A nanobody against DNA primase

The surface covered by the nanobody lay mostly near the C-terminal end of the target, a DNA primase sequence that may represent a single domain. It took in a helical stretch, the loops on either side, and a mostly polar segment from earlier in the chain. All structures and binding changes here came from a computational model that judged predicted interfaces, and none was measured.

Target sequence: MDATQFDLFVAEALTTERETDTVLGPDELYGLYTSWCLIHKAQPDAAGALFVALRERGIDPENCEMAMTGPAAADYILASAPSLI

Starting nanobody: QVQLQESGGGLVQAGGSLRLSCAASGRTNSILLTAWFRQTPGKEREFVAAIIWFVDPTLYADSVKGRLTISRGNAKNTVSLQMNVLKPDDTAVYYCAALGLGRSGHYAYWGQGTQVTVSS

Backbone model:
Amino acid sequence: MDATQFDLFVAEALTTERETDTVLGPDELYGLYTSWCLIHKAQPDAAGALFVALRERGIDPENCEMAMTGPAAADYILASAPSLI
Amino acid sequence: QVQLQESGGGLVQAGGSLRLSCAASGRTNSILLTAWFRQTPGKEREFVAAIIWFVDPTLYADSVKGRLTISRGNAKNTVSLQMNVLKPDDTAVYYCAALGLGRSGHYAYWGQGTQVTVSS
Repeated sequence: MDATQFDLFVAEALTTERETDTVLGPDELYGLYTSWCLIHKAQPDAAGALFVALRERGIDPENCEMAMTGPAAADYILASAPSLI
Repeated sequence: QVQLQESGGGLVQAGGSLRLSCAASGRTNSILLTAWFRQTPGKEREFVAAIIWFVDPTLYADSVKGRLTISRGNAKNTVSLQMNVLKPDDTAVYYCAALGLGRSGHYAYWGQGTQVTVSS
């Protein structure tokens, strides 16, 4: 089976190597996903589709134990800080 | 709860250098980004520089590029702002700020500020 958009997102934007104790809830996961889509010039699917895809891969959006990483994490963090920047 | 404390401000002649430090204490392991801002009386707070703790990009305001460098400090949970070739226009209160992500979402913390005065 071909790799899906969601397989690439998980591989490139999420990691089990935690450098912080940050917690990714559903809103943070979708925000990170939309940043990944922007970088790859891809149209994002709805949040429900993302969460189904994450659960199929063993990632619970309500209890995510992975951390964010990569260029998408940088874009997401900067987009989330308008009150600072 | 995160507390931020700036240090290293003072009076310096134009062309001189200062090194500011921002030490974070408390629940610091949730911090994603640390930034420096500055403010002169009667003006809005101005972004200076930011560092993200676990990825590579640092960011600078155009007005300070090439003269100011943000980096991780020697101590854990410390960020430094090296300020070179200072100009009178750099006179301001410099604030450290941190953006964190916890179970309740994003939050920001601010320090009390440190005065930098650049004399002609």

Residues are numbered sequentially along each chain, without an antibody numbering scheme. Each mutant was built on and compared with the reference, meaning the best design up to that point. The first reference was the starting nanobody, which had no reliable placement on the target, so no contacts could be assigned to its residues.

The first mutant combined G102S and R103Y in the nanobody's CDR3. Predicted affinity was essentially unchanged. Neither the serine nor the tyrosine held a consistent contact with the target, and the pair was not kept.

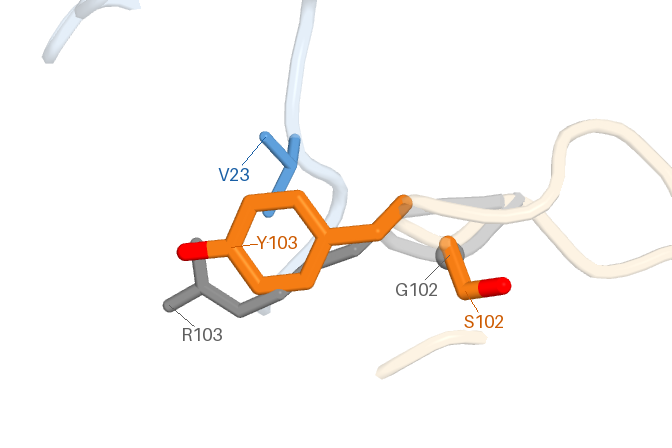
R103Y and G102S near target V23, with old side chains in gray, new ones in orange and target residues in blue. The close-ups each come from a single predicted structure, whose polar contacts are dashed; the discussion ignores those that don't recur across predictions.

I52Y in CDR2 was paired with A108F in CDR3, replacing two aliphatic side chains with aromatic rings. This mutant was expected to be a weaker binder. It also lacked a dependable pose, leaving no contacts to explain the decline.

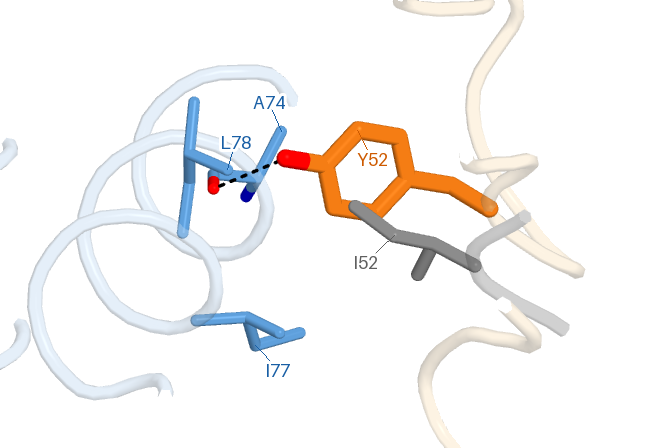
I52Y with target A74, I77 and L78.

Next came L33P in CDR1, with L99V and G102H in CDR3. Together they were predicted to impair binding, and the placement stayed uncertain. Proline restricts the backbone and valine has less reach than leucine, but neither could be singled out as the cause.

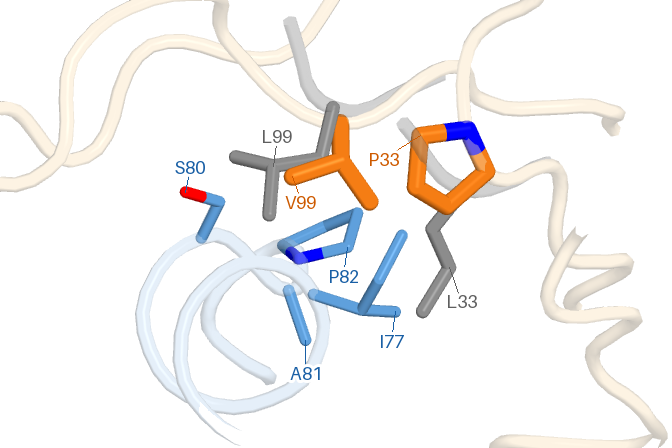
L99V and L33P with target I77, S80, A81 and P82, the old binder laid onto the new pose.

S30G and I31Y removed one CDR1 side chain and enlarged its neighbor. Predicted affinity decreased. With the nanobody still unsettled on the target, the structure offered no reason.

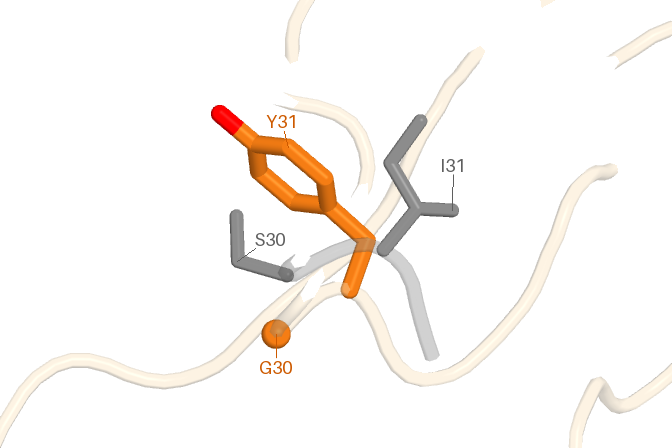
S30G and I31Y, the old binder laid onto the new pose, with no target residue close enough to draw.

S30Y put a ring into CDR1, while L101R exchanged a greasy CDR3 side chain for a positive charge. The result was expected to be a weaker binder. No trustworthy pose emerged, so there was no evidence that the arginine paired with any of the target's acidic residues.

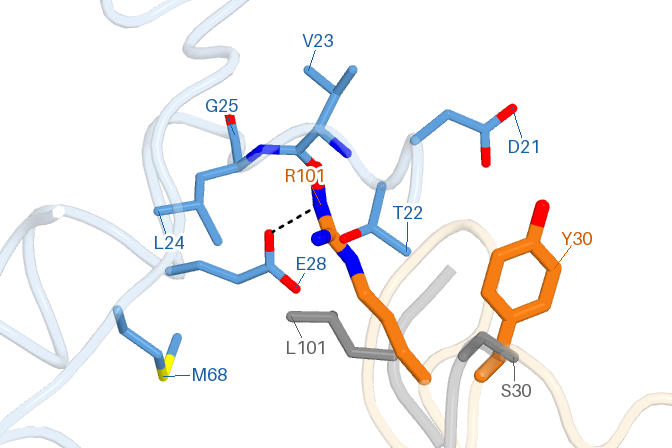
L101R and S30Y with target D21, T22, V23, L24, G25, E28 and M68.

L32F in CDR1 and A97M at the base of CDR3 each added hydrophobic bulk. The pair was predicted to impair binding. Again the pose was unresolved and the cause unclear.

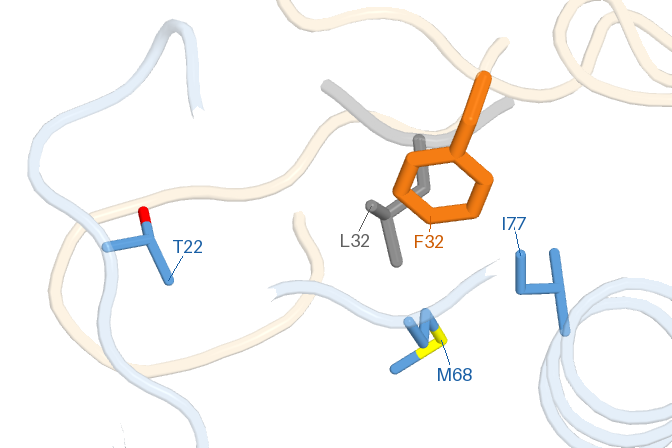
L32F with target T22, M68 and I77.

L99W, made alone, replaced a CDR3 leucine with tryptophan. Predicted affinity increased, and the nanobody now took up a defined position. W99 lay against target I77, S80, A81 and P82, where the helix gives way to the terminal loop. Its broad, rigid ring probably suited this patch by covering small and nonpolar residues together. This mutant became the reference.

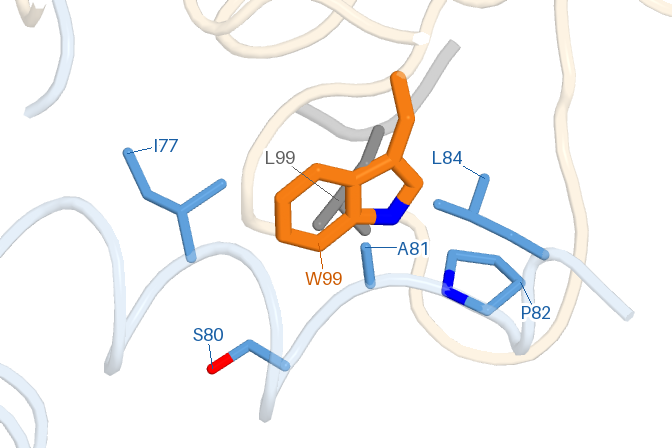
L99W with target I77, S80, A81, P82 and L84.

A50K and P57N made CDR2 more polar. In the reference, A50 only grazed target L84, and P57 rested on target A74. The substitutions were predicted to impair binding, and the defined pose was lost. A long charged side chain beside leucine, or an amide against alanine, may have been a poor match for this nonpolar surface, though the two effects were not separated.

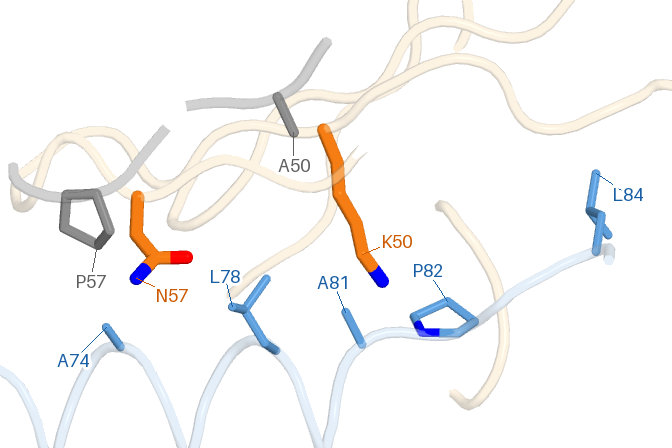
P57N and A50K with target A74, L78, A81, P82 and L84.

I52L in CDR2 came with G105D and H106Q in CDR3. I52 had packed against target A74, I77 and L78, while G105 and H106 just brushed P82. Predicted affinity stayed about level. Leucine reached the same helix residues, and both CDR3 positions remained marginal. Elsewhere, the backbone hydrogen bond from nanobody N29 to target D21 disappeared, as did the packing of nanobody F54 on M68 and I77. The helix seemed to accept either aliphatic isomer, but the reference was retained.

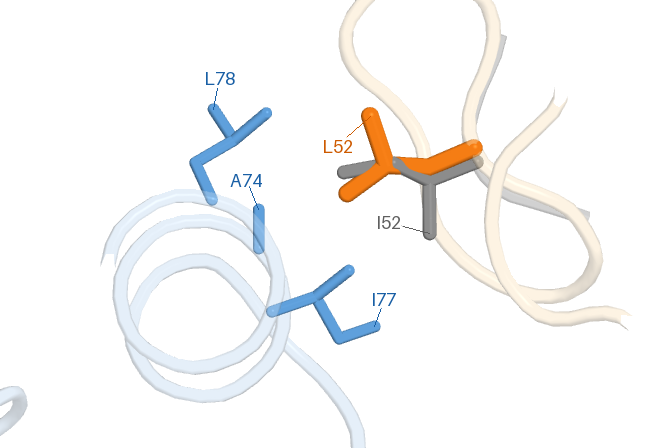
I52L with target A74, I77 and L78.

N29G in CDR1 was combined with P57F in CDR2. N29 had both leaned on target D21 and formed a backbone-to-backbone hydrogen bond with it, and P57 sat on A74. This mutant was expected to be a stronger binder. Glycine gave up the packing but kept the hydrogen bond, which needs no side chain, while F57 reached L78 as well as A74. Wider coverage of the nonpolar helix face was a plausible reason, although neither substitution was tested alone. Nanobody L32, I52 and V55 lost contact with T22, L78 and A74, respectively. Both substitutions were carried forward.

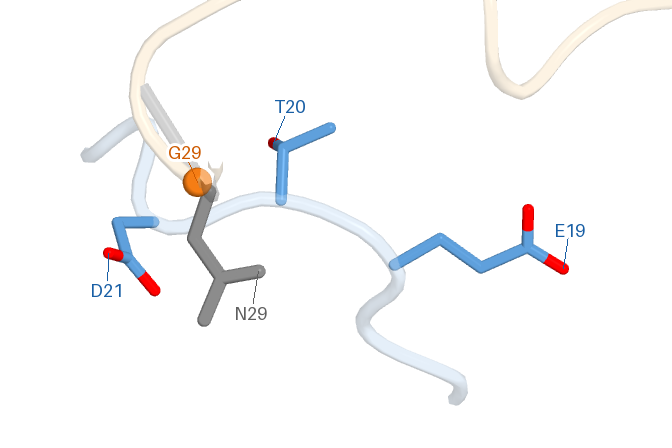
N29G with target E19, T20 and D21.

L33M and W99T altered two residues that shared target I77, with W99 also covering S80, A81 and P82. Predicted affinity decreased. M33 touched both I77 and L78, but T99 was left with only a glancing contact to A81. Nanobody L101 gained packing on target E28, while Y107 lost its hydrogen bond to the P82 backbone. Reduced coverage at the helix end may have outweighed the additions in this combination, which was dropped.

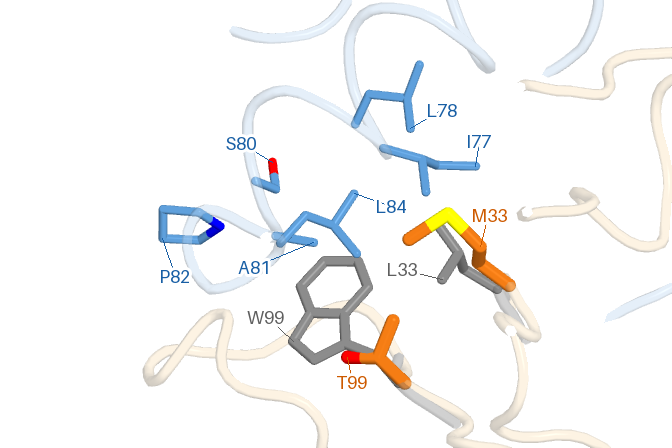
L33M and W99T with target I77, L78, S80, A81, P82 and L84.

I31L in CDR1 was joined by G100S and H106F in CDR3. I31 had skimmed target T20, G100 had no steady partner, and H106 lay at the edge of P82. The set was predicted to improve binding. The new residues were just as peripheral as the old, so their own contacts did not explain the gain. Instead, nanobody I52 regained L78 and W53 settled onto E19 and T20, while F54 left A73. A shift in how the loops sat may have been responsible. All three substitutions entered the reference.

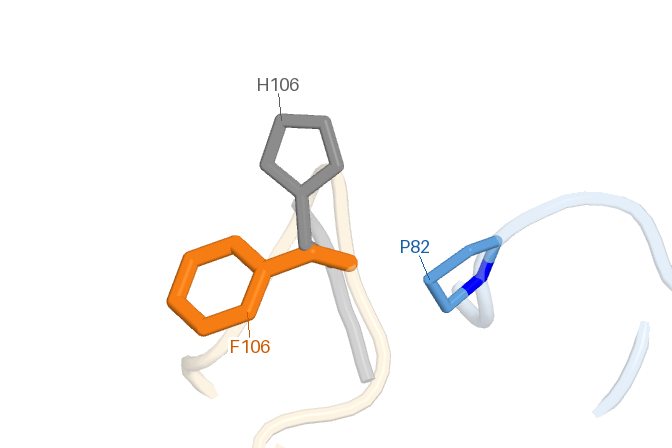
H106F with target P82.

S30L, V55I and W99T spanned all three CDRs. S30 had lightly touched target D21 and T22, V55 rested on T69, and W99 covered I77, S80, A81 and P82. No appreciable change in binding was predicted. L30 packed on D21, I55 reached A74 in addition to T69, and T99 held only A81. Nanobody F106 and W110 picked up Y76 and L84, respectively, while F47 lost L84, I52 lost L78 and L101 lost Y76. The added packing may have offset the missing ring, so tryptophan was not indispensable in every setting. The reference stayed as it was.

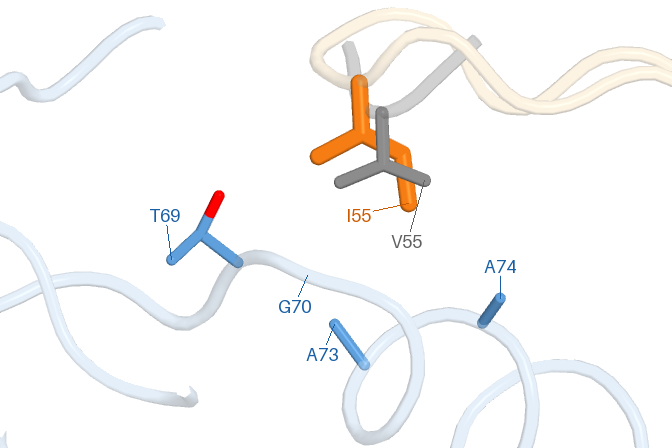
V55I with target T69, G70, A73 and A74.

A35E, a single substitution at the end of CDR1, replaced an alanine that just reached target L84. Predicted affinity decreased sharply. The glutamate found no stable partner, and the I52 contact with L78 and the W53 contacts with E19 and T20 were lost, though nanobody L33 gained L78 and F106 gained A81. A larger, charged group beside the target's leucine was probably hard to accommodate and may have shifted the whole interface.

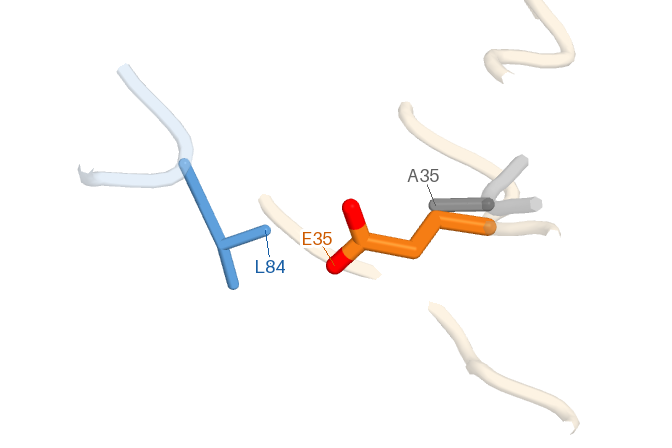
A35E with target L84.

L33D, W99L and R103G were made together. L33 had packed on target I77, W99 spanned I77, S80, A81 and P82, and R103 had no lasting contact. This mutant was expected to be a much weaker binder, and it could no longer be placed reliably. Putting a carboxylate beside I77 while removing the neighboring ring likely undermined the hydrophobic center, but the share of each substitution was unknown.

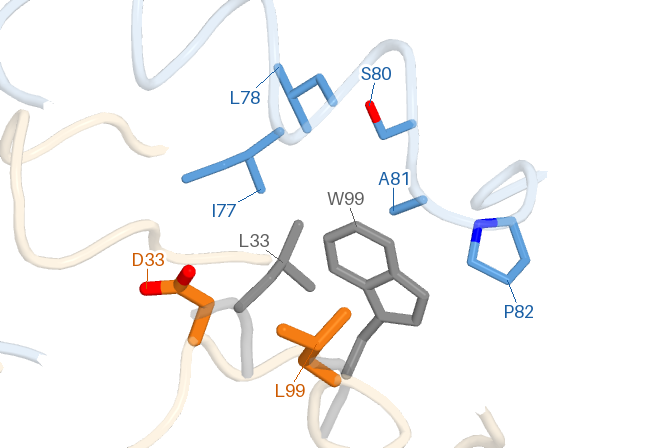
W99L and L33D with target I77, L78, S80, A81 and P82, the mutant laid onto the earlier design's pose.

W99L alone restored the starting leucine in place of the ring that lay across target I77, S80, A81 and P82. It was predicted to impair binding severely. L99 touched A81 and L84 but none of the tryptophan's other partners. Nanobody F47 lost L84 and L101 lost Y76, while L59 gained L78 and F106 gained Y76. Hydrophobicity alone was evidently not enough here, and the ring's breadth and shape probably mattered.

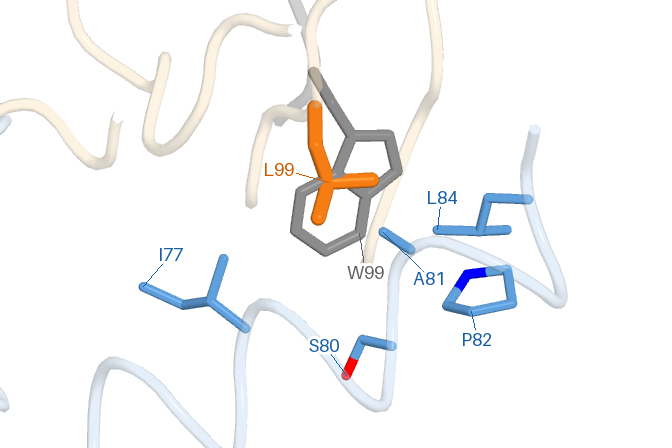
W99L with target I77, S80, A81, P82 and L84.

The best design overall carried N29G, I31L, P57F, L99W, G100S and H106F. It was expected to be a far stronger binder than the starting nanobody, although its modelled interface was only moderately certain.

Final nanobody: QVQLQESGGGLVQAGGSLRLSCAASGRTGSLLLTAWFRQTPGKEREFVAAIIWFVDFTLYADSVKGRLTISRGNAKNTVSLQMNVLKPDDTAVYYCAAWSLGRSGFYAYWGQGTQVTVSS

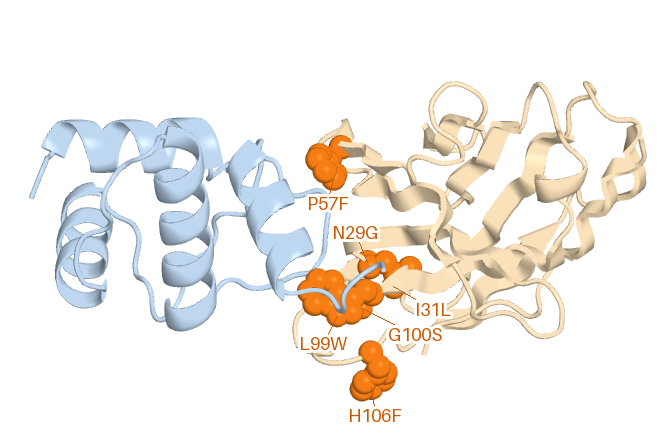
The whole final complex, with the target pale blue, the nanobody pale orange and side chains that differ from the start shown as orange spheres.

The predictions favored broad nonpolar coverage of the target's helix and terminal loop. The clearest preference was for tryptophan at nanobody position 99, over target I77, S80, A81 and P82. Around it, aliphatic L32, L33 and I52 and aromatic F54 converged on I77, while I52 and F57 covered A74 and L78. Framework F47 and F37 joined Y107 around target L84, and Y107 also hydrogen-bonded to the P82 backbone. Toward the other edge, nanobody L32, W53 and F54 lay over the target's E19 to T22 loop, V55 met T69, and L101 touched T22, E28 and Y76. Position 29 bonded to target D21 through its backbone, for which glycine sufficed.

The predictions argued most firmly against leucine at nanobody position 99 and against glutamate in place of the small A35. Threonine at 99 broke even only in a mutant that added packing elsewhere. Charged or polar side chains at 33, 50 and 57 also looked unfavorable beside the target's nonpolar face, though they were tried only in combinations.